Interviewer: The target is a Type VII secretion protein from Streptococcus.

Target sequence: MKIITVGIKWREQIYDLKLPTQVSFKRVKELICESFSMMNQELPSHFDLQVTNKSIVFYDDDQIADFPLGNGDQLEIVGRKK

Starting antibody Fv, VH and VL: VH: QVQLLESGAELARPGASVKLSCKASGYTFTNYVMQWVRQRPGQGLEWIGAIYPGYGVARYSQKFKGKATLTADTSSSTASMQLSSLASEDSAVYYCARDSGVLDYWGQGTSVTVSS VL: DIQMTQSPSSLSASLGGKVTITCKANQDNDYYVAWYQHKPGKGPRLLIYYDDKLQSGISSRFSGSGSGRDYSFSISNLEPEDAATYYCLQDDGVTLTFGGGTKLEIK

Predicted structure:
């Protein structure tokens, strides 16, 4: 199983997180929540992942392995209207 | 100013393939998703699929898997859709639209007519 | 997938009047709804996004509202250029689903 390290931006800070590549973006968000909880960081109850500096937001059923994401790629946690 | 310029009308025979293009200008092409939508005569709008131009990754409506193939050429800022195994029900106007979190700019549409 | 039932399918209204078009989802919807105007020979035009936000450059005669399953779109002070077909759009995080459309005629 391939693992990548991506930067996750939240509140102007970037956190390097290791993510598996054989999962959906729904699962990626769950892993982000787990990782941030272990670091005592609070996240919005609902959020999306956006490519930093772009208007590209991933859907929950998008598969991370379908994208040419690699080590050093950056995503941003963004809130959506509930 | 954002513009999406679609290719000209297509006339094709059943079983053929056509490739439609959508040239983007006035914004950074790789920063936005491109959506594809069609309208058959007398019908409403239908979603076909989307492409992430910077990644070359496409998503498809279940109905259009195997029918449509989406690609993007970042050097020319052009999104393309190939329609294969054309049938009469594929006769429609096909639109591209930029997705900024909402489909805010649309092309003028490309008419595809499939007749024997 | 969420289905959007748009009604009415067509209507006719007088200049200066007001019309309301609805879209009803077949299950609760946590995602935004947008509204589009479509005239023959042109691409659709975005009017309302995120349920109730007016797009830049669009007249405040257009408005949207709704939550859960029920979404509404209104045009006040009808003008001749409002003759068009109107569509709702819902994005459920997997697919984009349009309503069936409402053809508005101005008499």
């Amino acid at each position: 199983m391939k693992i990548i390290t991506v930067g996750i931006k939240w509140r102007e800070q970037i956190y390097d997180l290791k993510l598996p590549t054989q999962v959906s973006f729904k699962r990626v968000k769950e892993l982000i929540c787990e990782s941030f909880s272990m670091m005592n960081q609070e996240l919005p109850s609902h959020f999306d992942l956006q490519v930093t500096n772009k208007s590209i937001v991933f859907y929950d059923d998008d598969q991370i392995a379908d994208f040419p994401l690699g080590n050093g790629d950056q995503l941003e946690i963004v809130g959506r209207k509930k | 100013q954002v513009q999406l310029l679609e290719s000209g009308a297509e006339l094709a025979r059943p079983g053929a393939s056509v490739k439609l293009s959508c040239k983007a200008s006035g914004y950074t092409f790789t920063n936005y998703v491109m959506q594809w939508v069609r309208q058959r005569p007398g019908q409403g709008l239908e979603w076909i699929g989307a492409i992430y131009p910077g990644y070359g990754v496409a998503r498809y409506s279940q109905k259009f898997k195997g029918k449509a193939t989406l690609t993007a050429d970042t050097s020319s800022s052009t999104a393309s859709m190939q329609l294969s195994s054309l049938a009469s029900e594929d006769s429609a106007v096909y639109y591209c639209a930029r997705d900024s979190g909402v489909l805010d700019y649309w092309g003028q549409g490309t008419s595809v007519t499939v007749s024997s | 997938d969420i289905q959007m039932t748009q009604s009415p399918s067509s209507l006719s209204a007088s200049l200066g009047g007001k019309v309301t078009i609805t879209c009803k989802a077949n299950q609760d919807n946590d995602y935004y709804v947008a509204w589009y105007q479509h005239k023959p020979g042109k691409g659709p035009r975005l009017l309302i996004y995120y349920d109730d936000k007016l797009q830049s450059g669009i007249s405040s005669r257009f408005s949207g509202s709704g939550s859960g399953r029920d979404y509404s779109f209104s045009i006040s002070n009808l003008e001749p250029e409002d003759a068009a077909t109107y569509y709702c759009l819902q994005d459920d995080g997997v697919t984009l689903t349009f309503g069936g459309g409402t053809k508005l005629e101005i008499k």

Designer: All structures and binding outcomes here are computed predictions, not laboratory measurements.

Interviewer: With each chain numbered sequentially, the first trial is VH N31T + VL Y50L. What do the original residues touch?

Designer: VH N31, in CDR-H1, rests against target K54 and shares a backbone hydrogen bond with target S55. VL Y50, in CDR-L2, has no consistent partner. The variant is predicted to bind worse than the start, which remains the running best. It has no reliable pose, and neither replacement can be singled out.

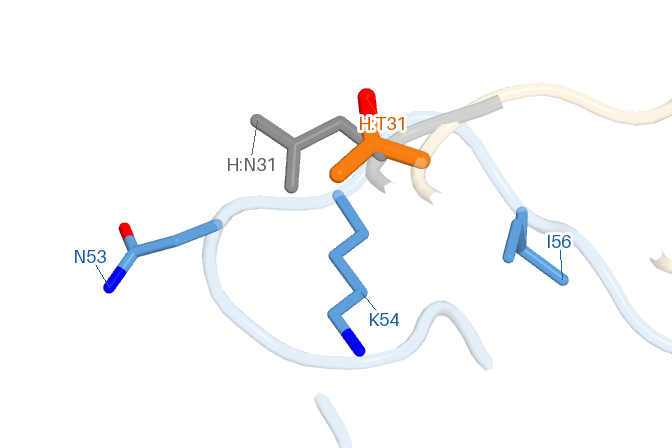
VH N31T, with the old side chain gray, the new one orange, and target N53, K54 and I56 blue. In every panel, a dashed line is a polar contact in that particular model; the text follows the consensus of the predictions, so the two can differ.

Interviewer: What about VH Y52P + VH Y55F, in CDR-H2?

Designer: VH Y52 lies against target I56, F58 and F67 and hydrogen-bonds to target D62, while VH Y55 covers target F67 and P68. The modelled interaction gets weaker, with no dependable placement. Proline may cost both aromatic packing and loop shape, though this pair cannot separate the two replacements.

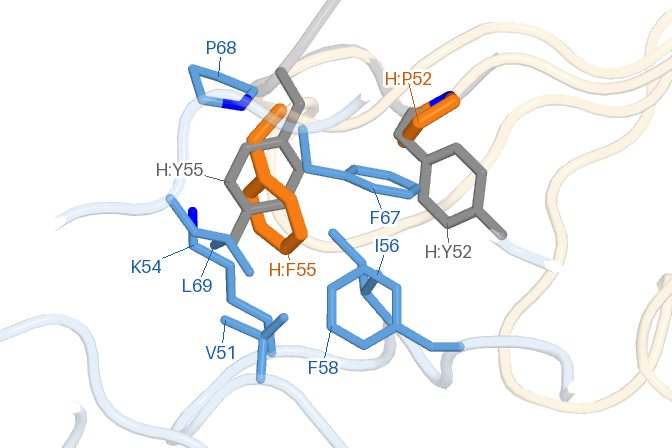
VH Y52P + VH Y55F overlaid on the earlier pose, with target I56, F58, F67 and P68.

Interviewer: How does VH G101Y + VL Y32F fare?

Designer: VH G101, in CDR-H3, makes no lasting contact, and VL Y32, in CDR-L1, only grazes target R80. Predicted binding is greatly improved, making this the running best. VH Y101 hydrogen-bonds to target Q50 and packs against target Q50, S55 and V57. VL F32 lies along target R80, K81 and K82, and VH Y52 adds packing against target D62. Both new rings probably bury more surface, so neither gets sole credit.

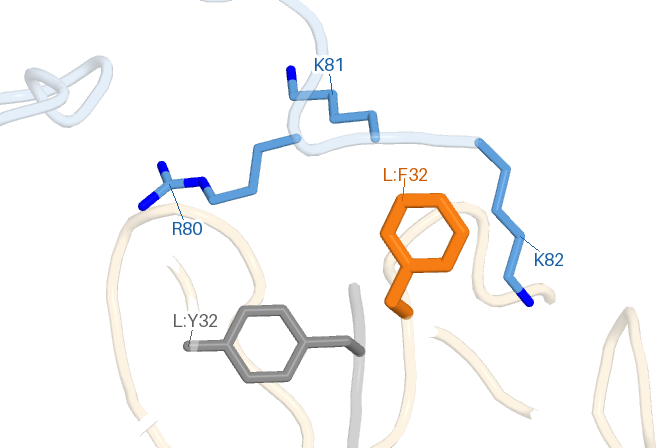
VL Y32F with target R80, K81 and K82.

Interviewer: From that design, what does VL Y31Q do?

Designer: This CDR-L1 tyrosine leans on target K81 and hydrogen-bonds to it. With glutamine, the design is far inferior by the score and has no settled pose. Glutamine can still form hydrogen bonds, so the missing piece may be a broad ring against the lysine's carbon chain.

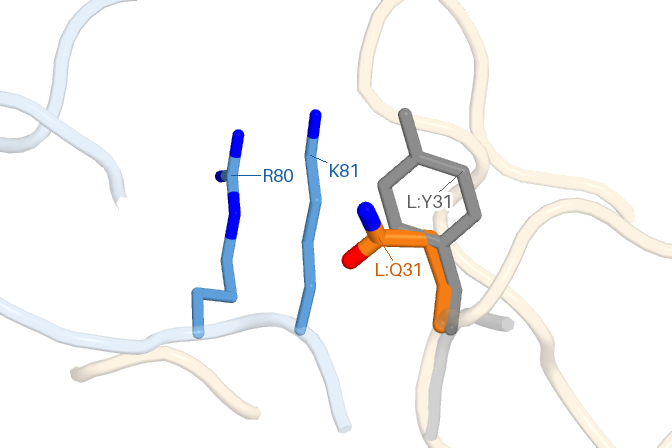
VL Y31Q overlaid on the earlier pose, with target R80 and K81.

Interviewer: And VL D51T, in CDR-L2?

Designer: The aspartate forms a salt bridge with target K82. Predicted binding is sharply reduced, and the antibody's placement becomes uncertain. Threonine is neutral, so it plausibly gives up attraction to the target's basic tail, R80 through K82.

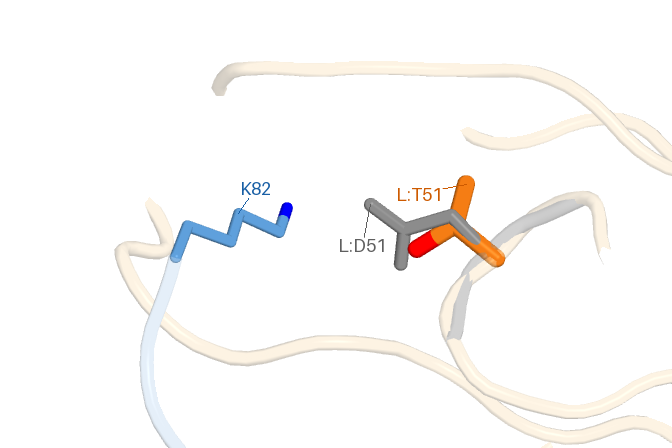
VL D51T overlaid on the earlier pose, with target K82.

Interviewer: What happens with VL D30L?

Designer: VL D30, in CDR-L1, makes a backbone-to-backbone hydrogen bond with target K82. The modelled interaction gets much weaker, leaving no trustworthy contacts to inspect. Leucine could make the same backbone bond, so I suspect the lost charge or an altered loop shape.

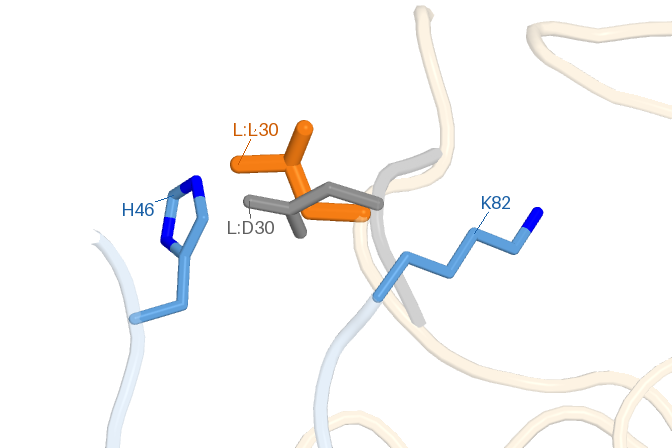
VL D30L overlaid on the earlier pose, with target H46 and K82.

Interviewer: How does VL D51R compare with the running best?

Designer: It replaces the same aspartate that pairs with target K82, and the variant is predicted to bind far worse. No clear pose emerges. Reversing the charge probably turns attraction to the tail into repulsion, which fits the threonine result in suggesting a preference for an acid.

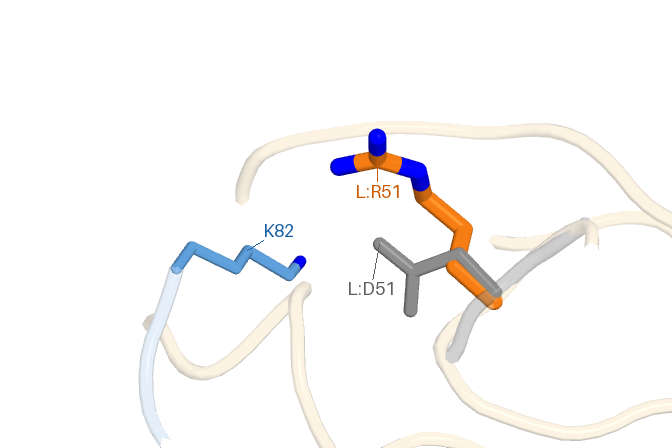
VL D51R overlaid on the earlier pose, with target K82.

Interviewer: What comes of VH Y52K + VL V94I?

Designer: Here VH Y52 touches target I56, D62 and F67, with its hydrogen bond to that aspartate. VL V94, in CDR-L3, just brushes target Y59. The pair is far inferior by the score and cannot be placed reliably. Lysine may be a poor substitute for a ring on this largely hydrophobic patch, although the isoleucine could contribute too.

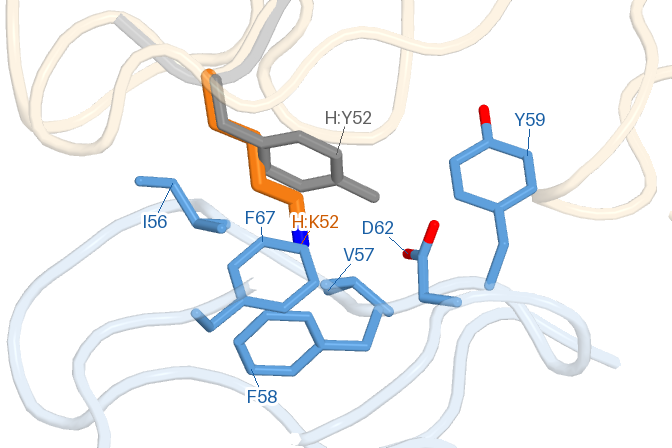
VH Y52K overlaid on the earlier pose, with target I56, F58, D62 and F67.

Interviewer: And VL G93D, in CDR-L3?

Designer: The glycine makes only glancing contact with target Y59, D60 and R80. Predicted binding is greatly reduced. The aspartate gains salt bridges with target K29 and R80 and packs against the latter, but it also sits near the negative target D48 and D60. Packing is lost between VH Y52 and target D62, and between VL D91 and target Y59. Repulsion and disturbed packing seem to outweigh the new bridges.

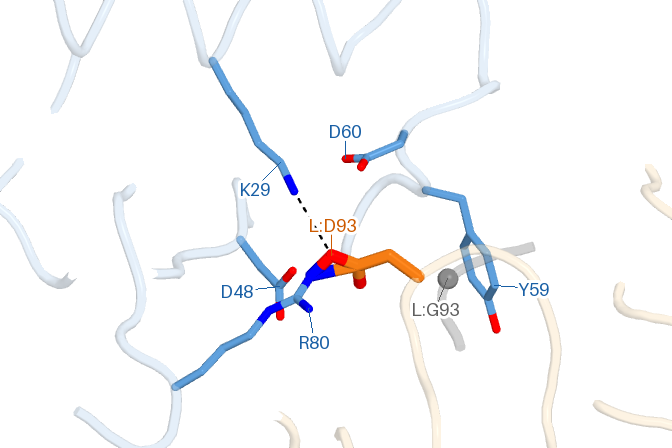
VL G93D with target K29, D48, D60 and R80.

Interviewer: What does VL D51E give?

Designer: The acid that bridges to target K82 grows by one carbon. This design is superior by the score and becomes the running best. Yet the glutamate holds no steady contact, and VL F32 loses its packing against target K81, so the contacts do not explain the gain. Retained negative charge may be what separates it from threonine and arginine.

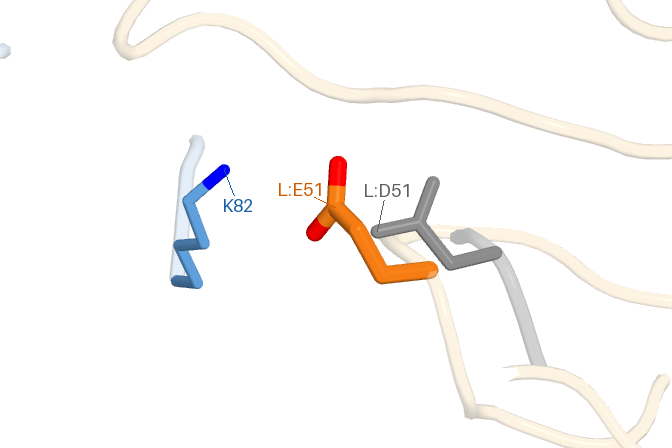
VL D51E with target K82.

Interviewer: With that carried forward, how does VL N29G do?

Designer: VL N29, in CDR-L1, has no regular partner on the target. The modelled interaction gets much weaker, and the pose is unresolved. Direct contacts offer no explanation. Perhaps asparagine supports the loop that presents its neighbours, and glycine makes it too flexible.

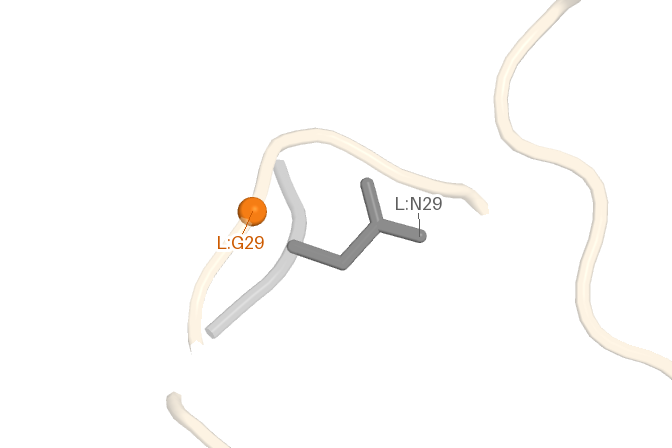
VL N29G overlaid on the earlier pose, with no target residue near enough to draw.

Interviewer: What about VH Y101R?

Designer: The tyrosine hydrogen-bonds to target Q50 and rests against target Q50 and V57. Predicted binding is improved, so arginine joins the running best. It keeps contact with target V57 and reaches target V78, giving up the hydrogen bond. No salt bridge appears, so the benefit may come from its long chain lying across the two strand valines.

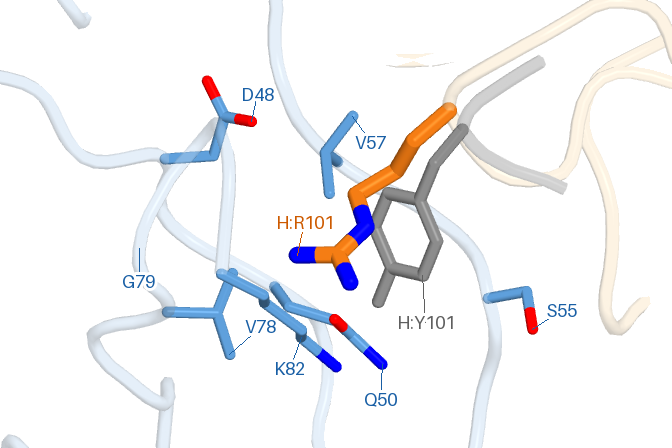
VH Y101R with target D48, Q50, V57 and V78.

Interviewer: How does VH V57I + VH R101K turn out?

Designer: VH V57, in CDR-H2, touches target D66 and F67, while VH R101 spans target V57 and V78. The variant is predicted to bind much worse. Isoleucine keeps the same partners, but lysine retains only target V57, and VH Y52 loses target F58. Lysine's shorter reach is one possible cause and crowding by isoleucine another, since neither replacement is tried alone.

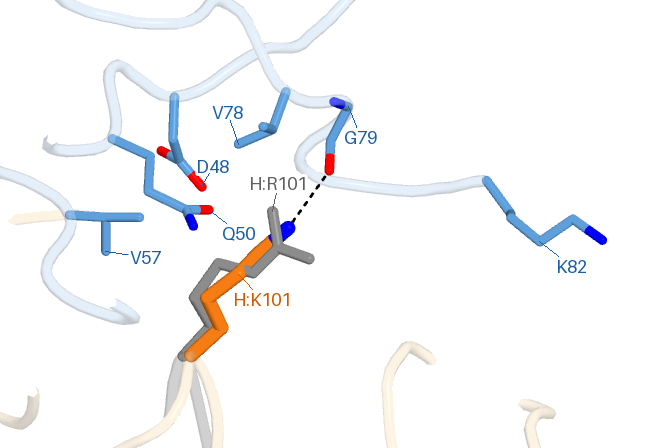
VH R101K with target Q50, V57 and V78.

Interviewer: And VH Y55F by itself?

Designer: The tyrosine sits against target F67 and P68. Predicted binding is essentially unchanged, and the running best keeps tyrosine. Phenylalanine holds both contacts and adds target V51 and F58, while VL Y31 gains a hydrogen bond to target D60. However, VH Y52 loses target F58, VH V57 loses target D66, and VH D99 loses its hydrogen bond to target Y59. These shifts may cancel. The hydroxyl looks dispensable, which points toward proline as the trouble in the second trial, albeit in a different background.

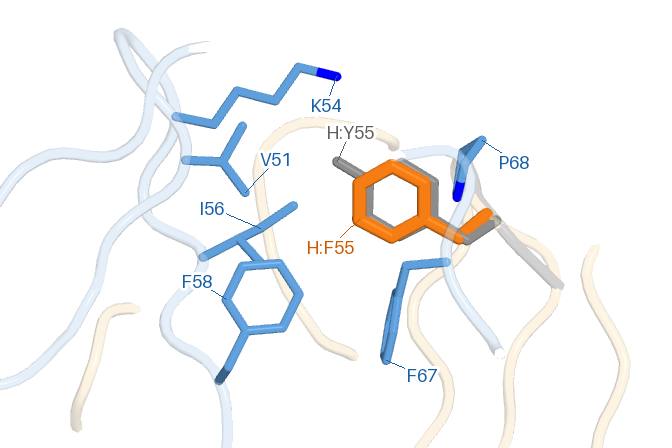
VH Y55F with target V51, F58, F67 and P68.

Interviewer: What is the effect of VH Y32I?

Designer: This CDR-H1 tyrosine packs against target S55. The isoleucine variant is far inferior by the score, with no convincing pose. That single contact hardly explains so large a drop. The flat ring may also support nearby loops in a way a branched side chain cannot.

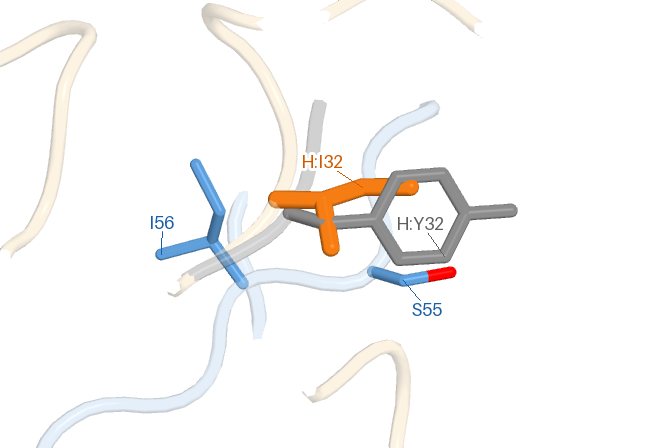
VH Y32I overlaid on the earlier pose, with target S55 and I56.

Interviewer: What follows from VL E51P?

Designer: In the current running best, the glutamate packs against target K81 and forms a salt bridge with it. Predicted binding is steeply reduced, and the arrangement becomes uncertain. Like threonine and arginine, proline removes the acid, which is the likely common cause. It may also distort the backbone.

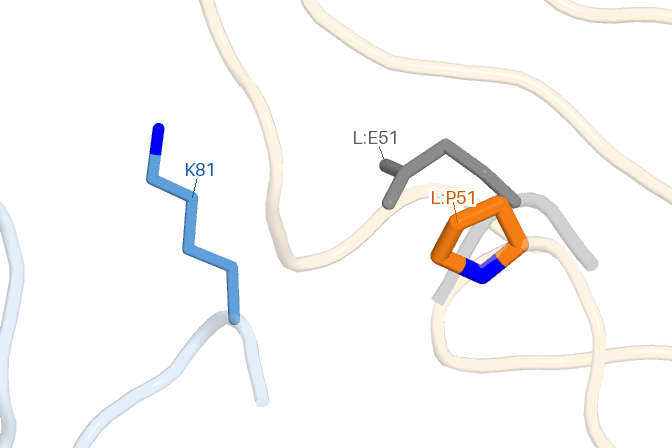
VL E51P with target K81.

Interviewer: And VH Y55R + VL G93R?

Designer: VH Y55 covers target F67 and P68, and VL G93 now shares a backbone hydrogen bond with target D60. The modelled interaction gets far weaker, without a credible pose. One arginine removes a ring from a hydrophobic patch, and the other may crowd a spot suited to glycine. Either or both could be responsible.

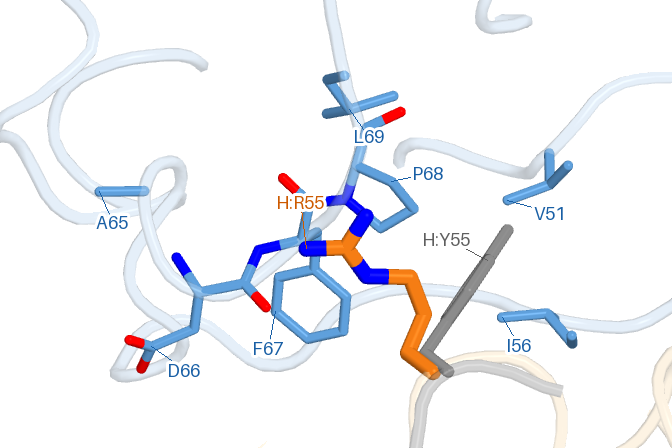
VH Y55R overlaid on the earlier pose, with target D66, F67 and P68.

Interviewer: Which design is best overall?

Designer: The one carrying VH G101R + VL Y32F + VL D51E relative to the start. It is predicted to bind far better than the starting design, and its interface is modelled with confidence.

Final sequence: VH: QVQLLESGAELARPGASVKLSCKASGYTFTNYVMQWVRQRPGQGLEWIGAIYPGYGVARYSQKFKGKATLTADTSSSTASMQLSSLASEDSAVYYCARDSRVLDYWGQGTSVTVSS VL: DIQMTQSPSSLSASLGGKVTITCKANQDNDYFVAWYQHKPGKGPRLLIYYEDKLQSGISSRFSGSGSGRDYSFSISNLEPEDAATYYCLQDDGVTLTFGGGTKLEIK

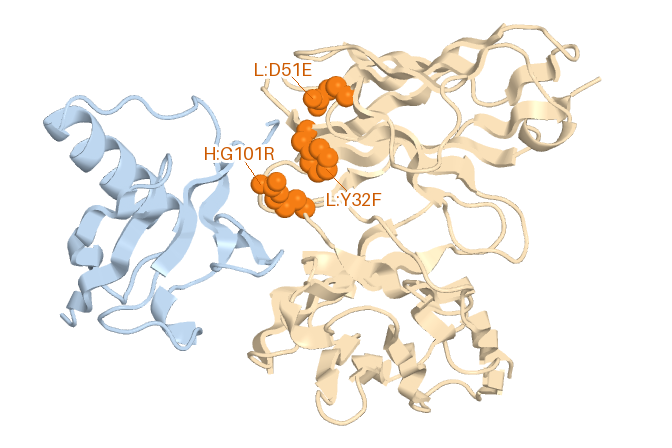
The whole final complex, with the target pale blue, the binder pale orange, and side chains that differ from the start as orange spheres.

Interviewer: So what does this target want from a binder?

Designer: The predictions favor aromatic rings over target I56, F58, F67 and P68: tyrosine at VH 52, and tyrosine or phenylalanine at VH 55, flanked by VH V33 and V57. They favor keeping VH N31 and Y32 beside target K54 and S55. At VH 101, arginine reaching target V57 and V78 does best among the residues tried. Polar contacts complete this side, though no trial tests them: VH R59 pairs with target D61 and D62, and VH Q35 and D99 hydrogen-bond to target Y59.

Around the target's basic tail, the predictions favor acids at VL 30 and 51, preferably glutamate at 51, along with VL Y31. VL Y50 also lies against that tail. VL F32 is carried forward, but its own contribution is never isolated, and it is not among the final contacts.

The predictions argue against removing those acids, trading the interface rings for nonaromatic side chains, putting charge at VL G93, or replacing VL N29 with glycine. They favor charges that suit all their neighbours, and caution even with loop residues that make no steady contact with the target.